Side-chain edits in a nanobody against a DUF4157 domain-containing protein

The site on this DUF4157 domain-containing protein poses a mixed chemical problem. Its helices present tyrosines and aliphatic side chains among polar groups, and nearby loops carry both positive and negative charges, so a binder must cover hydrophobic surface while satisfying the polar atoms around it. All structures and binding effects described here are computed, and none has been checked by experiment.

Target sequence: MKIVQNKLIPPKGFIAITLFGVVFARKELNETSKNHEAIHVKQGNEMLWVFFYLWYCIEWLIRLIQYRDKMLAYYNISFEREAYINQLDDEYLIKRKLFSWIKYL

Starting nanobody (VHH): QVQLQESGGGLVQAGGSLRLSCAASGSIDDIYLAGWYRQAPGKQRELLASINEKGITIYADSVKDRFTISRDNAKNTVYLQINSLKPEDTAVYYCNSLIDEDDDDFEFYWGQGTQVTVSS

Folding the sequences together gives this model.
């Protein structure tokens, strides 16, 4: 599976983003997209990144088996649910508690 | 550019029903994914149902028997039928969609929300 590469990197708060070969879009991200990715940075940091990606892949495979559709599986990963639900809330990262993604299982 | 418009909310008595609509306008090739959410005052926004381009649906356990998500591709509209309404269903209901705008050029959109108020 190839990931779309871009020439602009919005690396606010990111420690390591090359695990699994994921490359962010090269266009400037709007505020909603920035907040979405910032939520993932919080998730990755609290799970020491390796466990974040392992859980992400495991959950995606479980959802893929349940739903038989790649994008519906993606949309319903707990990490993605948290990010999509909260990406419009400018104050979410300030008030987010550790391991908040668990609420979205 | 695409816009999502929720409609169909309002005041309804307990036991009643509403059909919420999420109409997408603009340059749309297909609605690839759609979801319906709600947020009650002081509570976290929760996913209620989602539907993909093939019509496969997923429901939260809390609403599985009462809510139905559907889509009308001719109108680029996603519906949420909400039945047997209870006062605790009072919330702002939101839709979102992953839209295929032009041959796999996907973009994600939220609507502005529609209020549903259930009186006892």
């Amino acid at each position: 599976m190839k990931i779309v590469q871009n020439k602009l990197i919005p690396p606010k708060g990111f420690i390591a983003i090359t695990l699994f070969g994921v490359v962010f879009a090269r266009k400037e991200l709007n505020e909603t997209s920035k907040n979405h990715e910032a939520i993932h940075v919080k998730q990755g940091n609290e799970m020491l990144w390796v466990f974040f990606y392992l859980w992400y892949c495991i959950e995606w495979l479980i959802r893929l088996i349940q739903y038989r559709d790649k994008m519906l599986a993606y949309y319903n990963i707990s990490f993605e649910r948290e990010a999509y639900i909260n990406q419009l809330d400018d104050e979410y990262l300030i008030k987010r508690k550790l391991f908040s993604w668990i609420k979205y299982l | 550019q695409v816009q999502l418009q929720e409609s169909g909310g309002g005041l309804v008595q307990a036991g009643g029903s509403l059909r919420l609509s999420c109409a997408a306008s603009g340059s749309i090739d297909d609605i690839y994914l759609a979801g319906w959410y709600r947020q009650a005052p002081g509570k976290q926004r929760e996913l209620l149902a989602s539907i993909n381009e093939k019509g496969i649906t997923i429901y939260a356990d809390s609403v599985k028997d009462r809510f139905t998500i559907s889509r009308d591709n001719a109108k680029n509209t996603v519906y949420l039928q909400i039945n047997s309404l209870k006062p605790e269903d009072t919330a702002v209901y939101y839709c979102n969609s992953l839209i295929d705008e032009d041959d796999d050029d996907f973009e994600f959109y939220w609507g502005q929300g529609t209020q549903v108020t259930v009186s006892s």

Numbering runs sequentially along each chain and follows no antibody scheme. In the starting model, binder Y37 and N96 hydrogen-bond to target Y75, CDR2 lies over target L72, and binder F108 and W110 meet target Y84. Each candidate is made from the current lead, initially the starting nanobody, and compared with it.

The first candidate carries I56S in CDR2, where the isoleucine rests against target L72. The edit is predicted to be harmless but brings no gain, so it is not kept. Serine only grazes L72, which suggests that this hydrophobic contact contributes little.

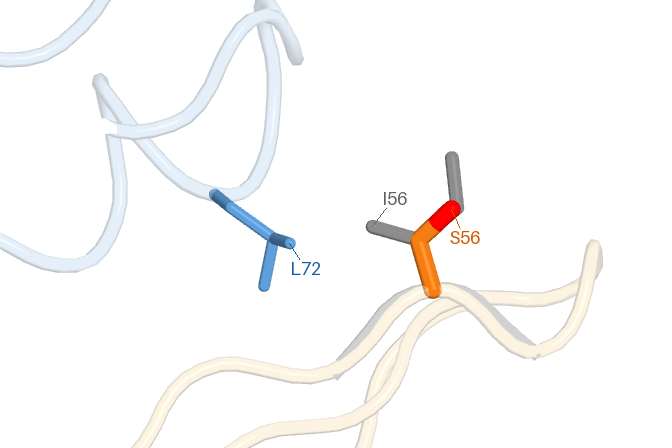
I56S near target L72, with the old binder laid onto the new pose; in all close-ups the old side chain is gray, the new one orange and target residues blue. These views use one predicted model apiece and draw its polar contacts as dashes; the text goes by what most predictions agree on, which may be fewer bonds.

The next candidate combines I58D in CDR2 with L98E in CDR3. Binder I58 lies against target Y67 and L72, while L98 just reaches target M71. The pair is predicted to impair binding and is dropped. No reliable pose emerges. Placing carboxylates near hydrophobic surface may cost too much desolvation, although neither edit can be blamed alone.

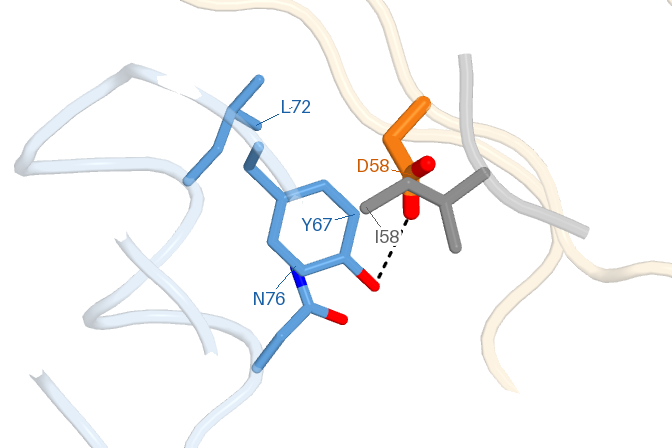
I58D with target Y67, L72 and N76.

I56W replaces the CDR2 isoleucine on target L72 with tryptophan. This candidate is expected to be a weaker binder, and the lead stands. Its placement is uncertain, so new contacts cannot be assigned. Since serine is tolerated here, the bulk of the indole ring is a plausible cause.

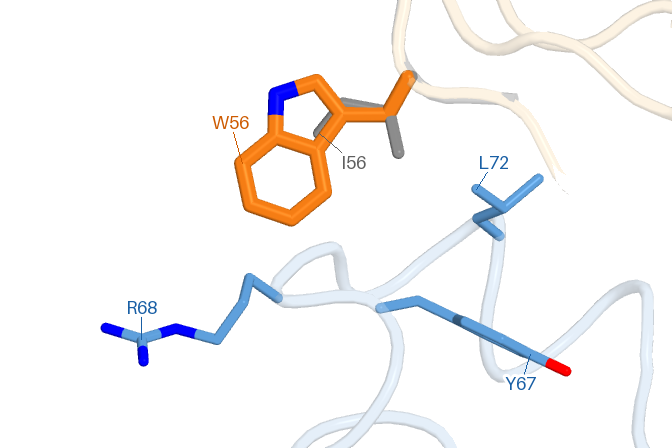
I56W near target Y67, R68 and L72, with the variant laid onto the earlier design's pose.

L33V in CDR1 and I58A in CDR2 shorten two side chains that share target L72; binder L33 also touches target Y75, and I58 touches target Y67. Together they are predicted to improve binding, and this candidate becomes the current lead. V33 now meets target M71 and Y75, while A58 retains Y67. Elsewhere, binder S50 and E107 gain hydrogen bonds to target N76 and S33, respectively, binder I56 reaches target D69, and binder F108 leaves Y75. Smaller side chains may let the surfaces settle together differently, but the credit belongs to the pair.

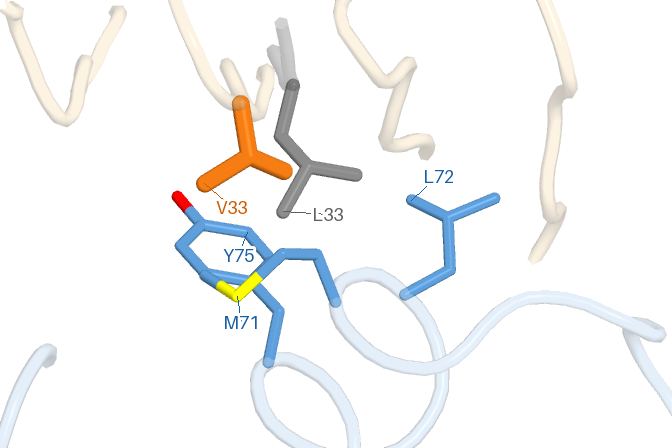
L33V with target M71, L72 and Y75.

E107D and F108H alter neighboring CDR3 positions. The glutamate forms a salt bridge with target K27 and hydrogen bonds with target N30 and S33; the phenylalanine contacts target I15, S33, H36, Y84 and Q87. The result is expected to be a stronger binder, and both edits are carried forward. D107 keeps the salt bridge and leans on I15, while H108 stays against S33 and Y84 and hydrogen-bonds to Q87. A few contacts lapse elsewhere, including a salt bridge from binder D105 to K27. Histidine may suit this partly polar patch, although its effect cannot be separated from that of the shorter acid.

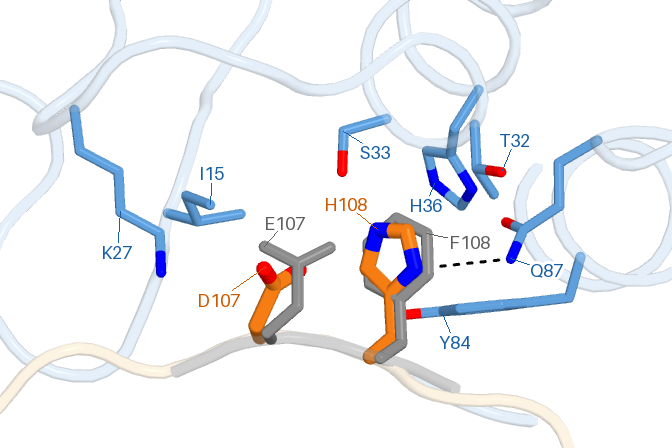
F108H and E107D with target I15, K27, T32, S33, H36, Y84 and Q87.

L98R puts arginine in place of a CDR3 leucine that, in the current lead, sits against target Y84. The edit is predicted to be harmful and is discarded. Arginine reaches the target loop instead, hydrogen-bonding to the G13 backbone and touching F14, while binder H108 trades target S33 for H36. These contacts apparently do not repay the loss of leucine beside the tyrosine ring.

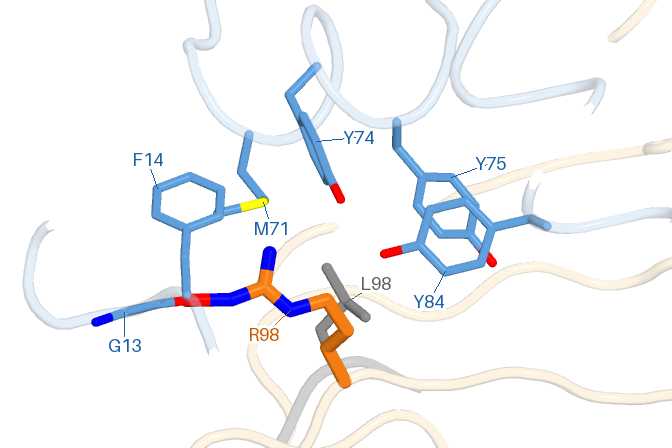
L98R with target G13, F14, M71, Y74, Y75 and Y84.

N52S changes a CDR2 asparagine that hydrogen-bonds to target D69 and presses on both D69 and L72. It is predicted to be helpful and joins the current lead. Serine preserves the hydrogen bond with less bulk, and binder V33 and A58 regain target M71 and L72, respectively. Binder L47 loses target Y75, and H108 loses its bond to target Q87. The likely benefit is a compact donor that leaves its neighbors room to approach the helix.

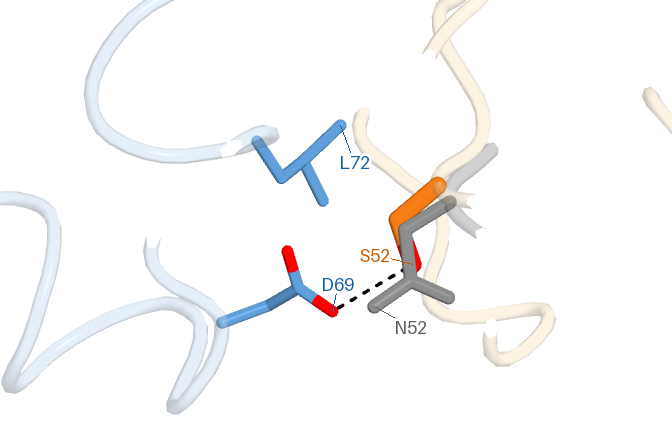
N52S with target D69 and L72.

The next candidate pairs G35K in CDR1 with L98Q in CDR3. The glycine skims target Y75, and the leucine now lies against target Y75 and Y84. The combination is expected to be a much weaker binder and is rejected. It has no dependable pose. Lysine may not fit where glycine sat, and glutamine may cover the tyrosines poorly; either could account for the loss.

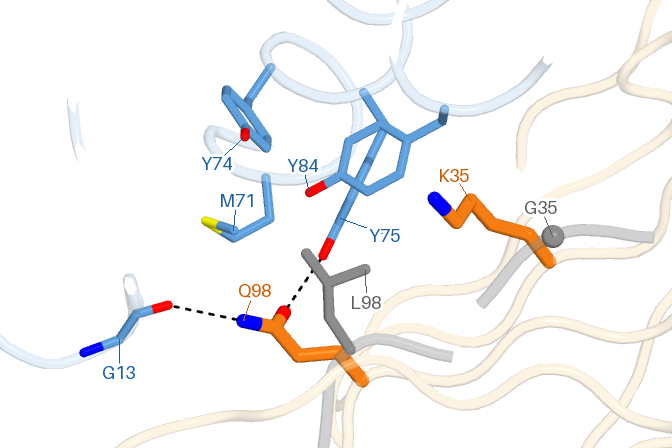
L98Q and G35K with target G13, M71, Y74, Y75 and Y84.

T57A trims a CDR2 threonine that makes only glancing contact with target Y67 and L72. Predicted binding is about the same, so the lead is unchanged. Alanine still brushes L72, and binder D104 picks up target K12. The threonine hydroxyl appears dispensable.

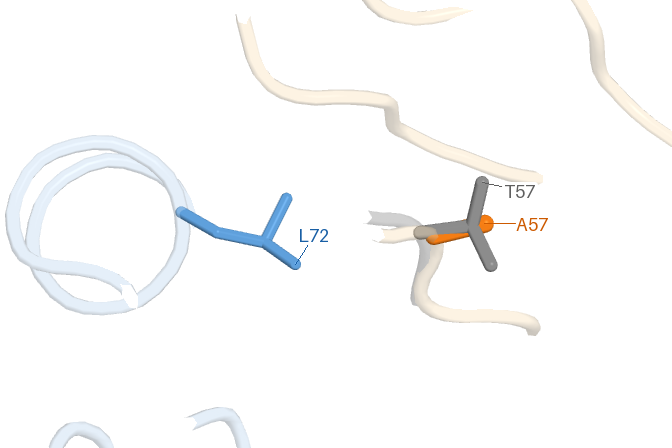
T57A with target L72.

T57I puts a larger, hydrophobic residue in place of the same threonine at the edge of target Y67 and L72. This edit is also predicted to be neutral and is left out. Isoleucine hardly reaches L72, so the position probably lies too far out for extra carbon to matter.

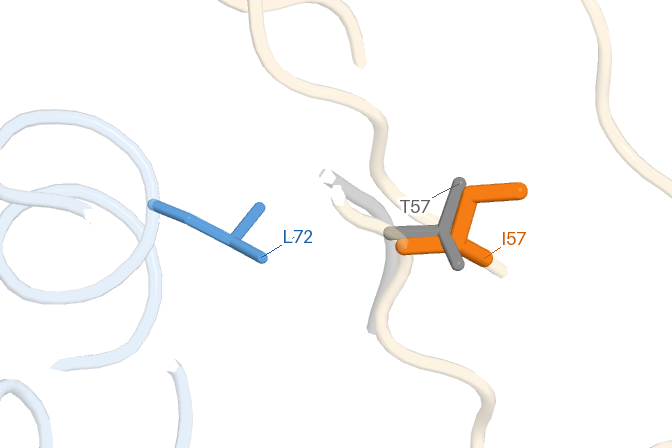
T57I with target L72.

K54R exchanges one basic residue for another in CDR2, where the lysine makes marginal contact with target D69. The edit is predicted neither to improve nor to impair binding, and it is not retained. Arginine forms a salt bridge with D69 and a hydrogen bond to the target R68 backbone, and binder H108 recovers its bond to target Q87. The added contacts do not explain the flat outcome, though competition from water may limit their value.

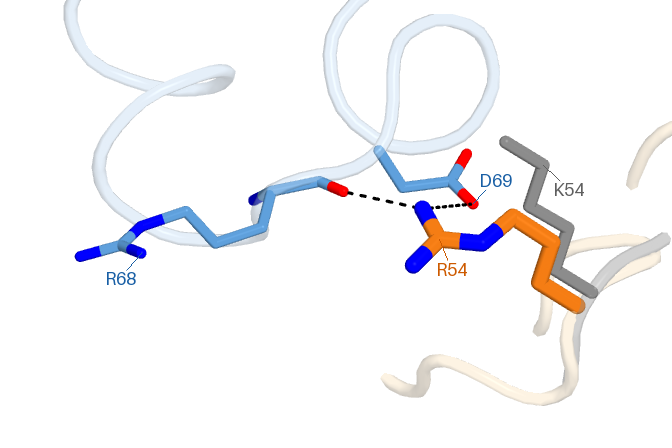
K54R with target R68 and D69.

F106G removes a CDR3 ring that rests on target G13 and F14. The edit is predicted to be harmless, without displacing the current lead. Glycine is only faintly in touch with target I15 and K27, while binder Q44 gains target I85. The ring's contact with this loop seems to add little.

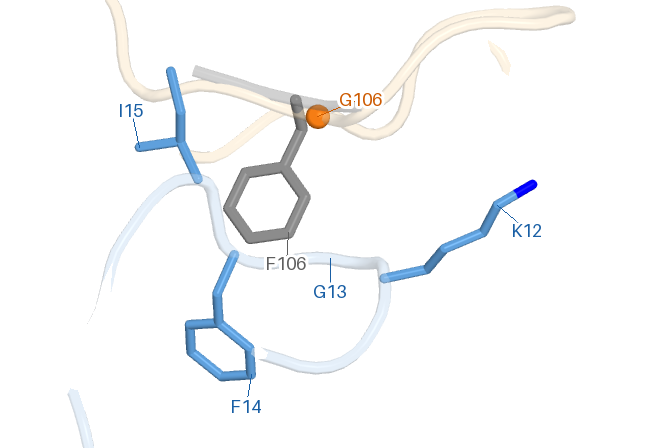
F106G with target K12, G13, F14 and I15.

G35Y in CDR1 is tried together with D107E in CDR3. The glycine lies just within reach of target Y75, and the aspartate touches target I15 and forms a salt bridge with target K27. These edits are predicted to impair binding severely, and neither is kept. The pose cannot be assigned with confidence. Glutamate reached K27 in an earlier lead, so crowding at position 35 is the likelier cause, consistent with the G35K candidate but not isolated by either.

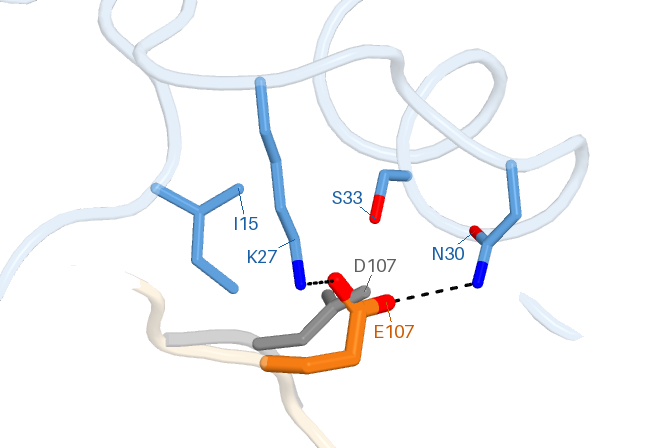
D107E with target I15, K27, N30 and S33.

S50M in CDR2 accompanies E101Y in CDR3. The serine touches target Y75 and hydrogen-bonds to target N76, whereas the glutamate has no consistent partner on the target. A much weaker binder is expected, and the lead stands. Methionine contacts target L72 and Y75 but lacks the N76 bond, and Y101 hydrogen-bonds to target K27. Binder Y37 loses both its packing and its hydrogen bond with Y75, and binder A58 leaves L72. Methionine may disrupt the arrangement around Y75, although E101Y could contribute.

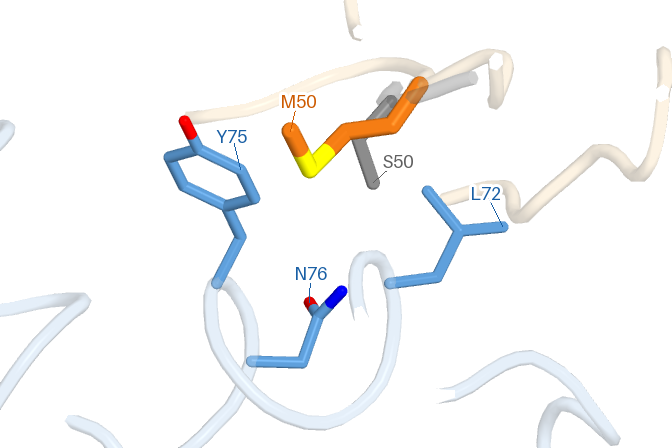
S50M with target L72, Y75 and N76.

T57V and H108T change the CDR2 threonine bordering target Y67 and L72 and the CDR3 histidine, which now hydrogen-bonds to target S33 and touches target H36 and Y84. The pair is predicted to leave binding essentially unchanged and is not adopted. Valine remains peripheral, and T108 keeps only the Y84 contact, suggesting that a ring is not required there.

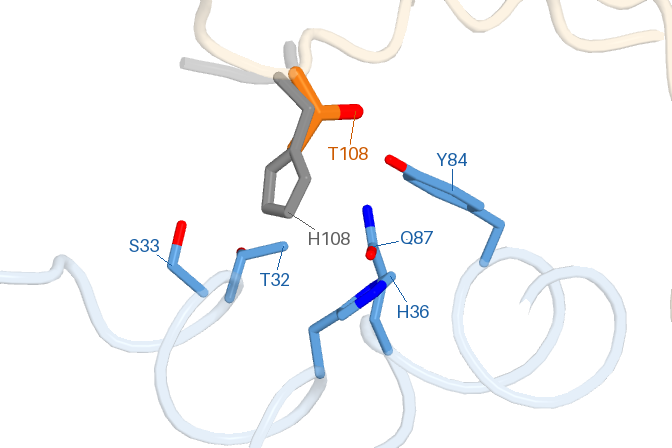
H108T with target T32, S33, H36, Y84 and Q87.

S50D and D107G add an acid in CDR2 and remove one from CDR3. The serine contacts target Y75 and N76, and the aspartate engages target I15 and K27. The combination is predicted to be very harmful and is discarded. D50 keeps the N76 hydrogen bond but sits against target L72 and Y75. G107 has no salt bridge, and binder H108 loses its bond to target S33. Burying a charge, losing the ion pair or loosening the loop could each be responsible.

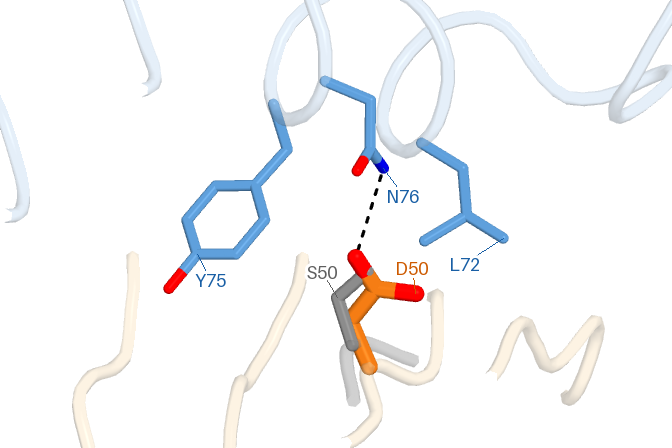
S50D with target L72, Y75 and N76.

Y32D in CDR1 replaces a tyrosine lying on target M71, and H108Q replaces the CDR3 histidine contacting target S33, H36 and Y84. Little change in binding is predicted, so the current lead remains. D32 scarcely reaches M71. Q108 touches target I15 and Y84 and hydrogen-bonds to target Q87, while binder D107 leaves I15. Both positions seem tolerant, unless opposing effects cancel.

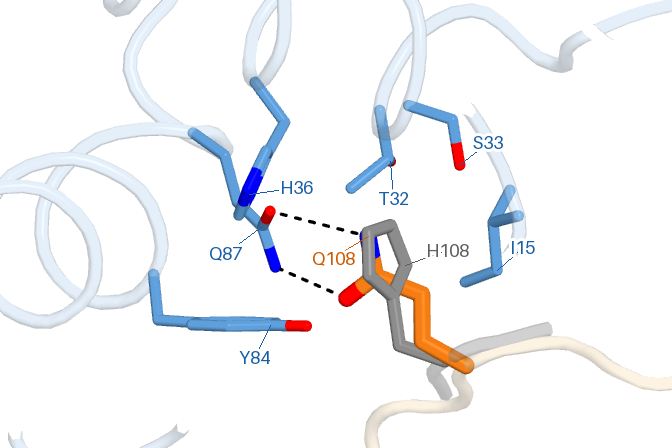
H108Q with target I15, T32, S33, H36, Y84 and Q87.

The best design overall is the lead established by N52S, carrying L33V, N52S, I58A, E107D and F108H. It is expected to be a much stronger binder than the starting nanobody, although confidence in its modeled interface is only moderate.

Final sequence: QVQLQESGGGLVQAGGSLRLSCAASGSIDDIYVAGWYRQAPGKQRELLASISEKGITAYADSVKDRFTISRDNAKNTVYLQINSLKPEDTAVYYCNSLIDEDDDDFDHYWGQGTQVTVSS

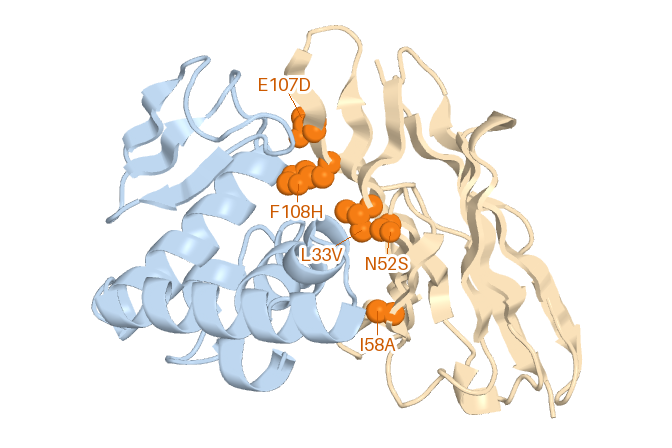
The final complex, with the target in pale blue, the binder in pale orange and side chains that differ from the start as orange spheres.

The predictions favor compact side chains over the helical surface around target M71, L72 and Y75: valine at binder position 33 together with alanine at 58, and serines at 50 and 52 that hydrogen-bond to target N76 and D69. Binder Y37 and N96 supply hydrogen bonds to Y75, and W110 covers target L88, though none of these three was varied. Position 98 favors leucine against target Y75 and Y84. In CDR3, aspartate at 107 pairs with target K27, alongside D104 and D105 paired with target K12 and R26, while position 108 accepts histidine, threonine or glutamine against Y84.

Edits at binder positions 32, 54, 57 and 106 make little predicted difference. The models argue against tryptophan at 56 and arginine at 98. On the less certain evidence of paired edits, they also disfavor large residues at 35, methionine or aspartate at 50, aspartate at 58, other polar residues at 98 and removal of the acid at 107.